Antibody side chains against a Sphingobium DUF6894 protein

The surface covered by our binder ran across a set of strands, a neighbouring helix and the loops around them, mixing charged side chains with hydrophobic ones. It belonged to a DUF6894 domain-containing protein from Sphingobium, and the binder was an antibody Fv.

Here was the target: MMMPKFRFQIDDGVENDDAWLDLPDLDAARMEAARFMGDMVRDSAVSLWQAGVLQLTAMDENGLYLFEITVMSMDAPALSKTRRS

And here was the starting design: VH: QVQLVQSGAEVKKPGASVKVSCKASGYSFANSIYHWVRQAPGQGLEWMGRIIAGIGDTKYAPRLQDRVTMTRDTSTSTVYMELSSLRSEDTAVYYCARLGRGPNTYWGQGTTVTVSS VL: DVVMTQSPLSLPVTLGQPASISCKSSQSLLFGDRHTSLNWFQQRPGQSPRRLIYEVSNRDSGVPDRFSGSGSGTDFTLKISRVEAEDVGVYYCMQSLQEHHTFGQGTRLEIK

Modelled complex:
Amino acid sequence: MMMPKFRFQIDDGVENDDAWLDLPDLDAARMEAARFMGDMVRDSAVSLWQAGVLQLTAMDENGLYLFEITVMSMDAPALSKTRRS
Amino acid sequence: QVQLVQSGAEVKKPGASVKVSCKASGYSFANSIYHWVRQAPGQGLEWMGRIIAGIGDTKYAPRLQDRVTMTRDTSTSTVYMELSSLRSEDTAVYYCARLGRGPNTYWGQGTTVTVSS
Amino acid sequence: DVVMTQSPLSLPVTLGQPASISCKSSQSLLFGDRHTSLNWFQQRPGQSPRRLIYEVSNRDSGVPDRFSGSGSGTDFTLKISRVEAEDVGVYYCMQSLQEHHTFGQGTRLEIK
């Protein structure tokens, strides 16, 4: 029995690429995607604040959109002023 | 800056194996997709495969699948490509690459592998 | 395997003039209803390749806007609106639809 295929598209402001993964089901795909994004936030905190958005999109082998994980960072309006002395 | 620094040139005899390293510095290693691409003298680019560094998942070009192995060492932020049963036609420059938006799309400097008797 | 066919294979261009490179795939590169997995790469003399364009028409950061990509299905085009000396090199299309990615044979751009 062939495992289902999932296509992950990654856009983190640094990398835009995609990959096929063989995972047993949608729940496994959700867990793998969540672990990947958690690792990304932990290991690339600078990228999160520079890009403001990290995003992973998952599709099935036919191109059907399944889910998206988006991590966003933003300053409150009071902090968005350019003076930081 | 992110840099991909590859190991040095290799001269090998037919039937031997070669293992090329690609050390990443800068951004997170674990969430990156590393591609290996080779280029024989005077020829175009050939995609060999890719590894997702954080989980070690690999996909290889079918033509090379029986001879290529890609691995990683997360503690040193290094990916490896090993090609066994070398033939003269494997003489090429071997590149590792990360594909990403903007100035952080990076290719290694290339590693020349020469297979000669 | 998806075969990628480029034309022309050699492209001499006068400095400041436009250039156009064709890439055809042996099957449609459309994935789902909105993704087309066609990429363009540049390799300058003596250098490693770099990606210029992903998903047909999206320029990577730092790629000058004189580079543009277009096309759909199986037919794709890379255009340079005004060729500059630094554009000399070999250009490759690549499909990333399948697990096994494949490049076109390359188009060598030269200033005549």

Every structure and every verdict on binding came from computation rather than experiment. A script chose the changes, and each candidate was compared with the working design, the best up to that point. I'll label binder residues heavy or light, numbered sequentially along each chain rather than by an antibody scheme.

We began with threonine in place of heavy Ile52, which rested against target Ala19 and Leu21. The predicted outcome for binding was a steep decline, with no reliable placement of the antibody. A polar hydroxyl may have been a poor match for that hydrophobic patch.

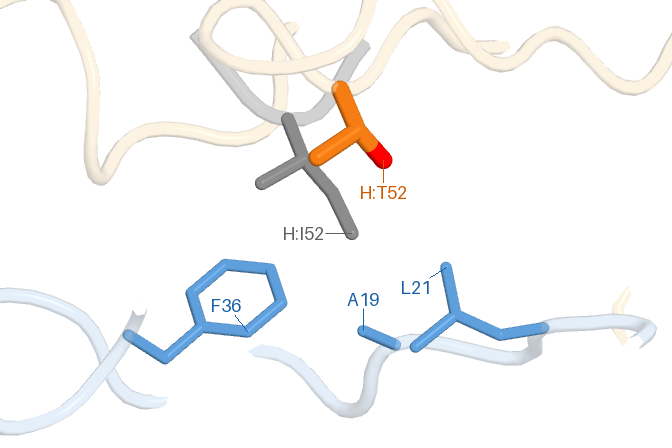
Threonine in place of heavy Ile52, with the old side chain gray, the new one orange, and target Ala19, Leu21 and Phe36 blue. Throughout, dashed lines are the polar contacts of just the one model drawn; the text follows the consensus of the predictions, so the two can differ.

Next came leucine in place of light Glu99, a CDR-L3 residue that formed a salt bridge with target Lys5 and lay against Trp20, near the acidic Asp22. With leucine present, modelled binding appeared greatly diminished. No dependable structure emerged, but losing the charge pair was a plausible cause.

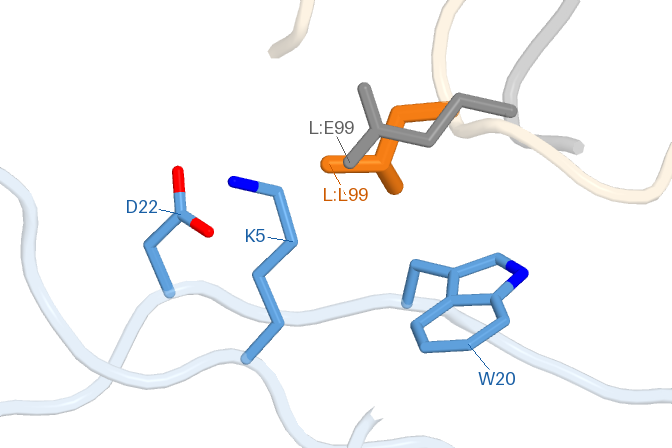
Leucine in place of light Glu99, beside target Lys5, Trp20 and Asp22.

One position earlier, light Gln98 only grazed target Trp20. When glycine went in its place, predicted affinity rose, and this became the working design. Glycine hardly met Trp20 either, but light Glu99 now packed against target Lys5, and heavy Tyr27 hydrogen-bonded to target Asp12. Perhaps a more flexible backbone let the loop settle.

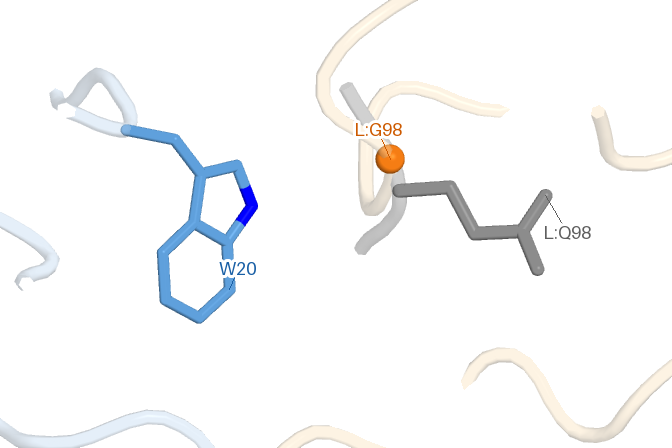
Glycine in place of light Gln98, near target Trp20.

In CDR-L1, a candidate carried methionine in place of light Ser37, which just reached target Arg7. Computed binding under this change was about the same, so serine stayed. Methionine merely brushed target Arg7 and Asp18, suggesting that extra length alone added little.

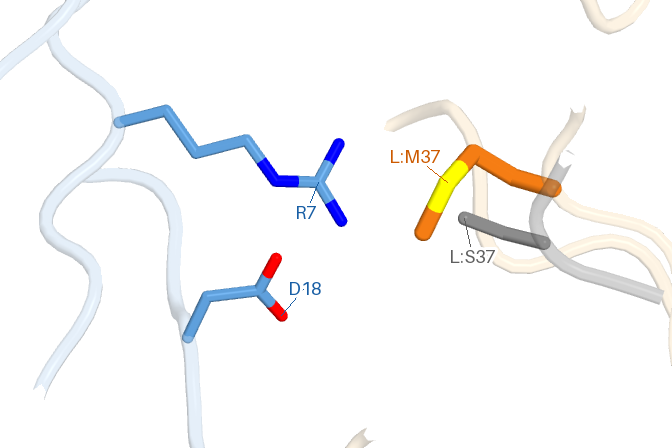
Methionine in place of light Ser37, with target Arg7 and Asp18.

Over in CDR-H1, heavy Ala30 sat against Asp43 on the target's helix. Threonine in its place probably left the binder holding about as tightly, by the prediction, and was not kept. It added a hydrogen bond to Asp43, which may only have repaid the cost of displacing water.

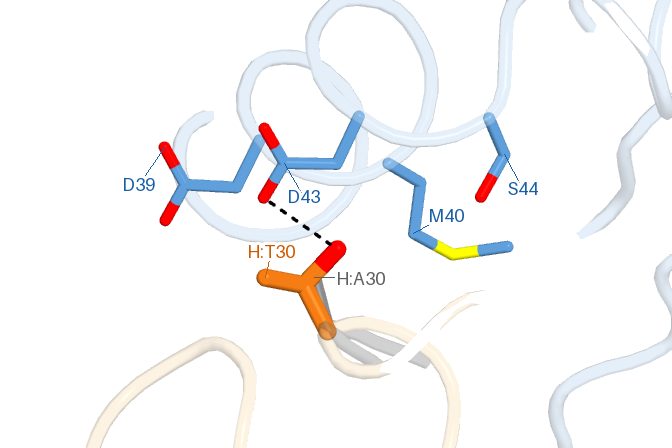
Threonine in place of heavy Ala30, facing target Asp39, Met40, Asp43 and Ser44.

Then we had alanine in place of light Gly98, the residue skimming target Trp20. The predicted outcome was a decline. Alanine made the same faint contact, while light Glu99 lost its packing against target Lys5. With both alanine and glutamine behind glycine, I would infer that backbone freedom mattered here.

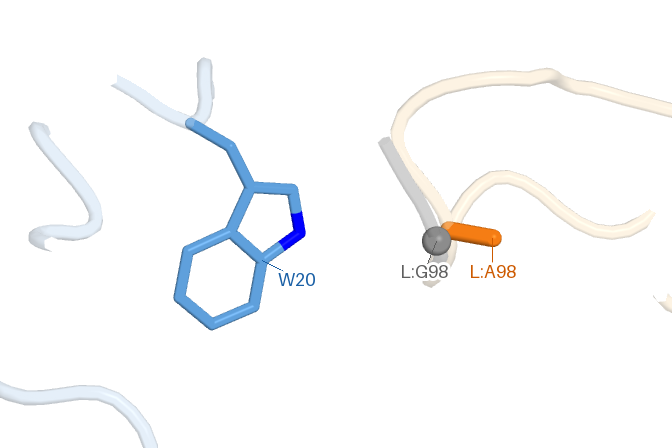
Alanine in place of light Gly98, next to target Trp20.

Two changes arrived together in CDR-H3: tyrosine in place of heavy Gly100 and glutamate in place of heavy Arg101. The glycine lightly touched target Asn16 and Asp17, while the arginine paired backbones with Asn16 and formed a salt bridge with target Asp18. In their presence, modelled binding appeared sharply diminished, and the complex could not be placed with confidence. Crowding by the ring or repulsion from Asp18 could have been responsible, but neither change was tested alone.

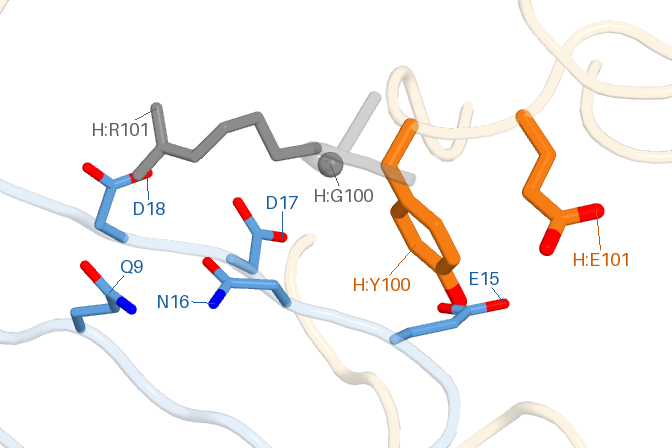
Tyrosine in place of heavy Gly100 and glutamate in place of heavy Arg101, laid onto the earlier design's pose, with target Gln9 and Glu15 through Asp18.

Heavy Lys59, in CDR-H2, made a salt bridge with target Asp22. When histidine took its place, predicted affinity fell. There was no trustworthy pose to inspect, though a shorter, mostly neutral side chain would likely have been a poorer partner for aspartate.

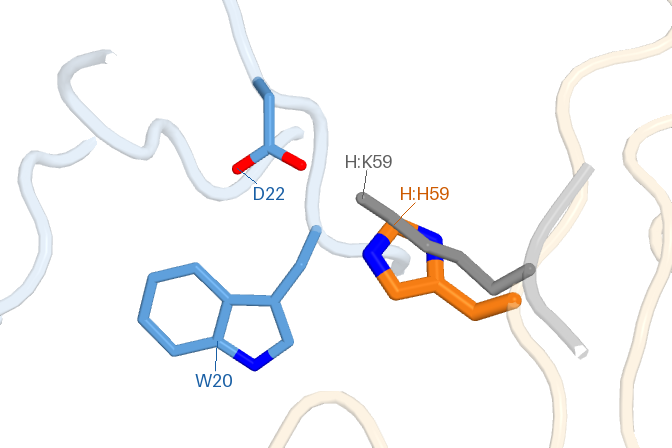
Histidine in place of heavy Lys59, with target Trp20 and Asp22.

Another candidate combined tryptophan in place of light Phe31 with glutamine in place of light Glu99. The phenylalanine nestled among target Arg7, Trp20, Met59 and Gly63, and the glutamate engaged target Lys5 and Trp20. Computed binding under this pair was severely impaired, leaving the geometry uncertain. Removing the charge of Glu99 had again accompanied a large loss, although the bulkier ring might also have contributed.

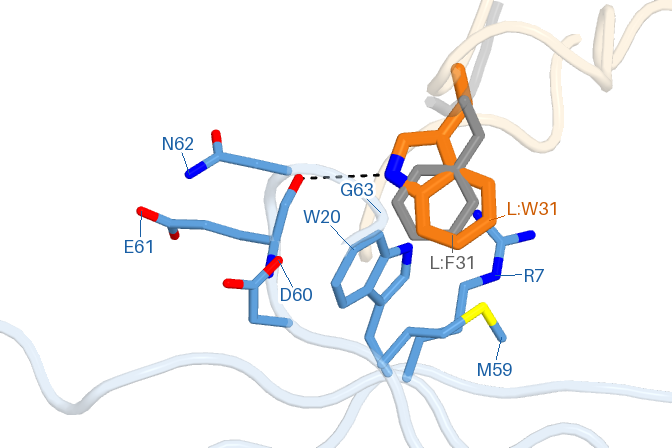
Tryptophan in place of light Phe31, among target Arg7, Trp20 and Met59 through Gly63.

Back in CDR-H1 came arginine in place of heavy Asn31, which hydrogen-bonded to target Asp12 and leaned on Met40. The prediction was that this probably left the binder holding more tightly, and it was carried forward. Arginine kept the Met40 contact, formed salt bridges with target Asp12 and Glu15, and hydrogen-bonded to the Glu15 backbone. Its reach and positive charge seemed well suited to that acidic loop.

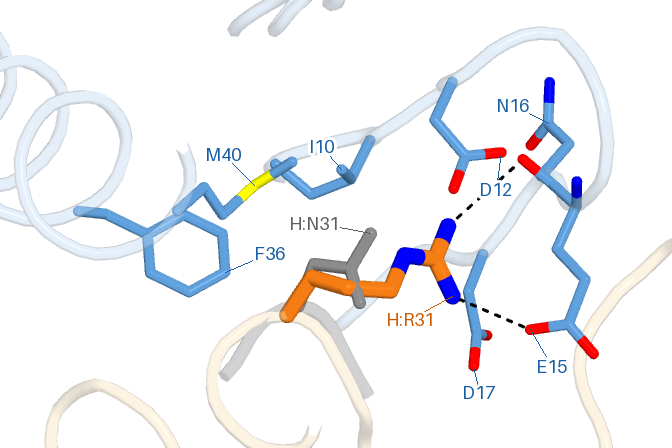
Arginine in place of heavy Asn31, with target residues including Asp12, Glu15, Asp17 and Met40.

Light Ser37 still made only glancing contact with target Arg7. If tyrosine was introduced in its place, the computed verdict was improvement, so tyrosine joined the working design. It packed against target Arg7 and Asp18, while light Phe31 traded target Met59 for Glu61 and Asn62. A rigid, flat ring apparently filled this space more usefully than flexible methionine had.

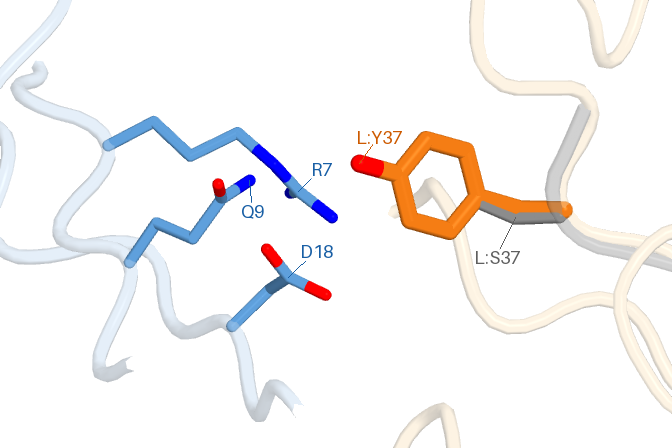
Tyrosine in place of light Ser37, beside target Arg7, Gln9 and Asp18.

The next change was glutamine in place of heavy Arg98, the CDR-H3 residue paired with target Glu15. The predicted outcome was a decline. Glutamine found no lasting contact, and a new salt bridge from heavy Arg101 to target Asp11 seemingly could not make up for the lost one.

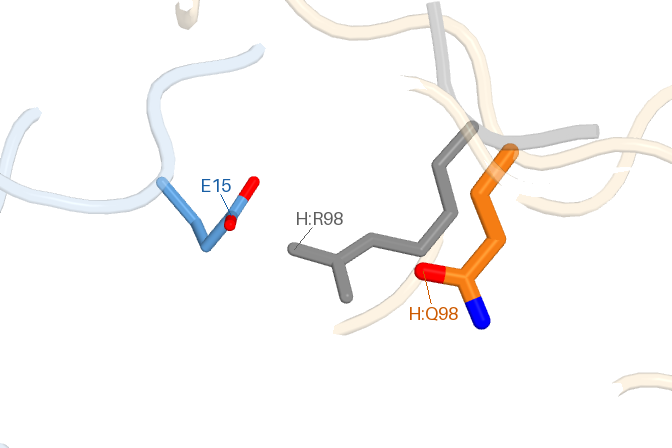
Glutamine in place of heavy Arg98, near target Glu15.

Light Gly32 sat at the fringe of target Asn62 and Gly63. With histidine in its place, modelled binding appeared essentially unaffected, and glycine stayed. Histidine lay against Asn62 and hydrogen-bonded to its backbone, but light Phe31 lost its own contact there, so the effects may have cancelled.

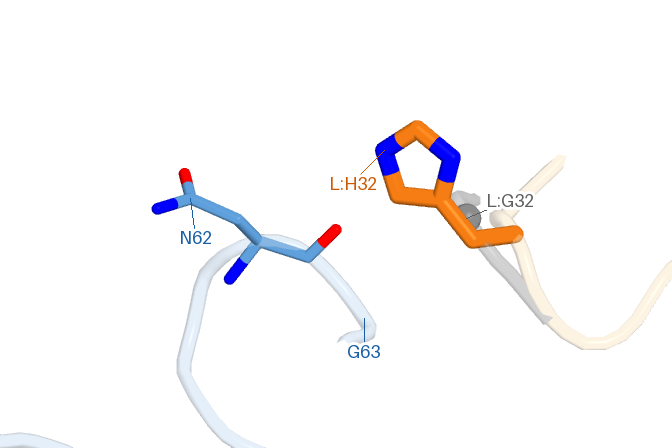
Histidine in place of light Gly32, with target Asn62 and Gly63.

We then had arginine in place of heavy Ile33 along with aspartate in place of light Leu97. The isoleucine rested on target Asp17, and the leucine's backbone hydrogen-bonded to target Arg7 and Trp20. When both went in, predicted affinity fell steeply, and no convincing complex remained. Burying new charges may have been costly, though I could not assign the loss to either one.

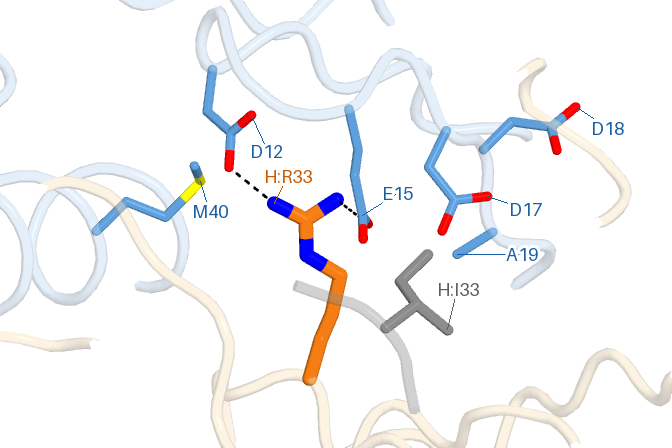
Arginine in place of heavy Ile33, with target residues including Asp17, Asp18 and Ala19.

Another pair put glycine in place of both heavy Ser28 and light Asp60. The serine scarcely reached target Ser44 and Ser47, and the aspartate, in CDR-L2, had no consistent target contact. Together they probably left the binder holding more tightly in the prediction, and both were kept. Neither glycine made substantial contact, but heavy Arg31 gained a salt bridge with target Asp17. Looser backbones or less negative charge near an acidic target might have helped; the contacts did not settle which change mattered.

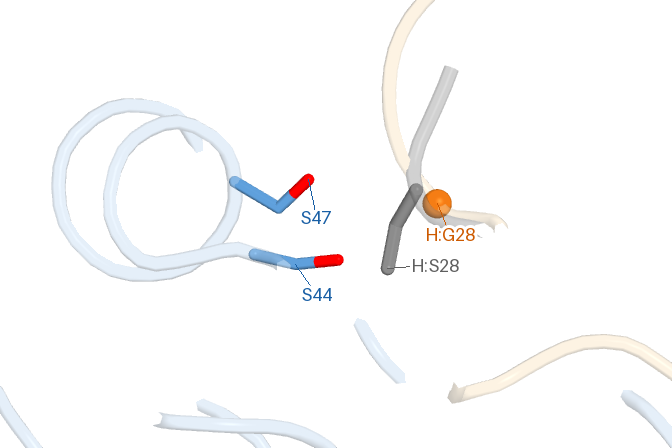
Glycine in place of heavy Ser28, near target Ser44 and Ser47.

Heavy Ile52 by now lay against target Ala19 and Phe36. If valine was introduced in its place, the computed verdict was no real change, so isoleucine remained. Valine kept the Phe36 contact, and heavy Ile55 picked up target Leu21. Since valine and threonine are similar in size, the earlier loss with threonine pointed to polarity.

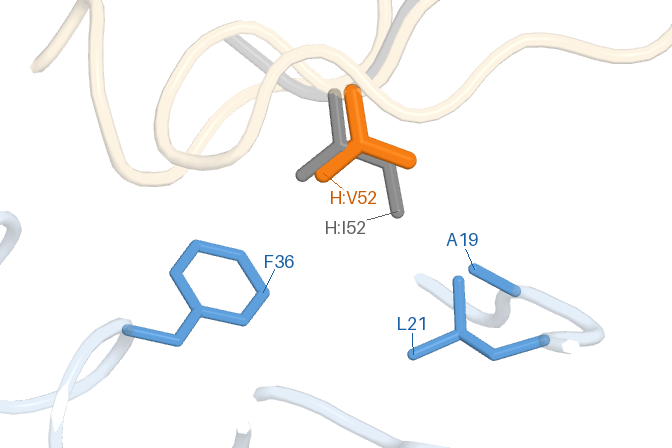
Valine in place of heavy Ile52, with target Ala19, Leu21 and Phe36.

A further change was leucine in place of heavy Tyr34, which had no regular partner on the target. The predicted outcome was little difference, and tyrosine was retained. Leucine found no partner either. Heavy Ile33 gained contact with target Asp18 while heavy Arg31 lost its bridge to Asp17, possibly an even trade.

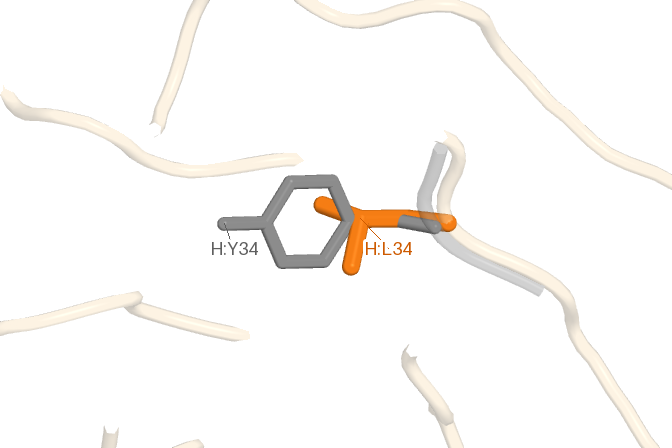
Leucine in place of heavy Tyr34, with no target residue close enough to draw.

Light Asp33 hydrogen-bonded to target Gln9 and touched Met59, though it sat near the like-charged target Asp18. With leucine in its place, modelled binding appeared diminished, so aspartate stayed. Leucine made no persistent contact, and heavy Arg31 and Ile52 each lost some of theirs. The hydrogen bond was presumably worth more than relief from the repulsion.

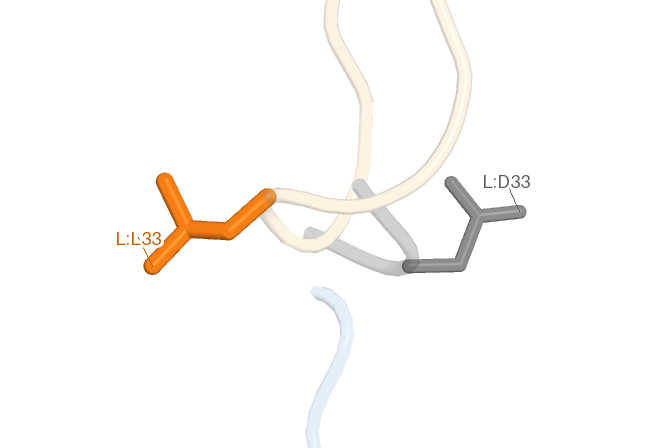
Leucine in place of light Asp33, with the old binder laid onto the new pose and no target residue near enough to draw.

The best design overall therefore carried glycine in place of heavy Ser28, arginine in place of heavy Asn31, tyrosine in place of light Ser37, and glycine in place of both light Asp60 and light Gln98. Its predicted binding was far better than the start's, and its interface was modelled with confidence.

This was its sequence: VH: QVQLVQSGAEVKKPGASVKVSCKASGYGFARSIYHWVRQAPGQGLEWMGRIIAGIGDTKYAPRLQDRVTMTRDTSTSTVYMELSSLRSEDTAVYYCARLGRGPNTYWGQGTTVTVSS VL: DVVMTQSPLSLPVTLGQPASISCKSSQSLLFGDRHTYLNWFQQRPGQSPRRLIYEVSNRGSGVPDRFSGSGSGTDFTLKISRVEAEDVGVYYCMQSLGEHHTFGQGTRLEIK

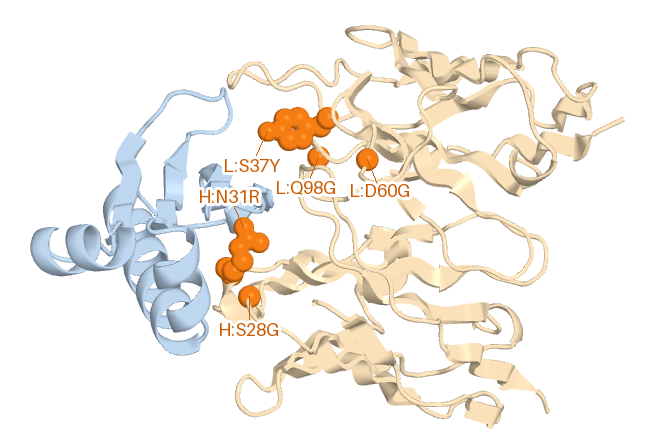
The whole final complex, with the target pale blue, the binder pale orange, and side chains that differ from the start as orange spheres.

So what did this target want? The predictions favored positive side chains facing its acids: arginine at heavy 31 for Asp12, Glu15 and Asp17, arginine at heavy 98 for Glu15, and lysine at heavy 59 for Asp22. On the light chain, they favored glutamate at 99 for target Lys5, aspartate at 33 for target Gln9, tyrosine at 37 against target Arg7 and Asp18, and glycine at 98. Heavy 52 did best with a hydrophobic side chain, either isoleucine or valine. Heavy Ile33 and Arg101 and light Phe31 and Leu97 also carried the modelled interface, though they were changed only in pairs. The things to avoid, by these predictions, were removing established charge pairs, putting a polar group at heavy 52, and giving light 98 a side chain.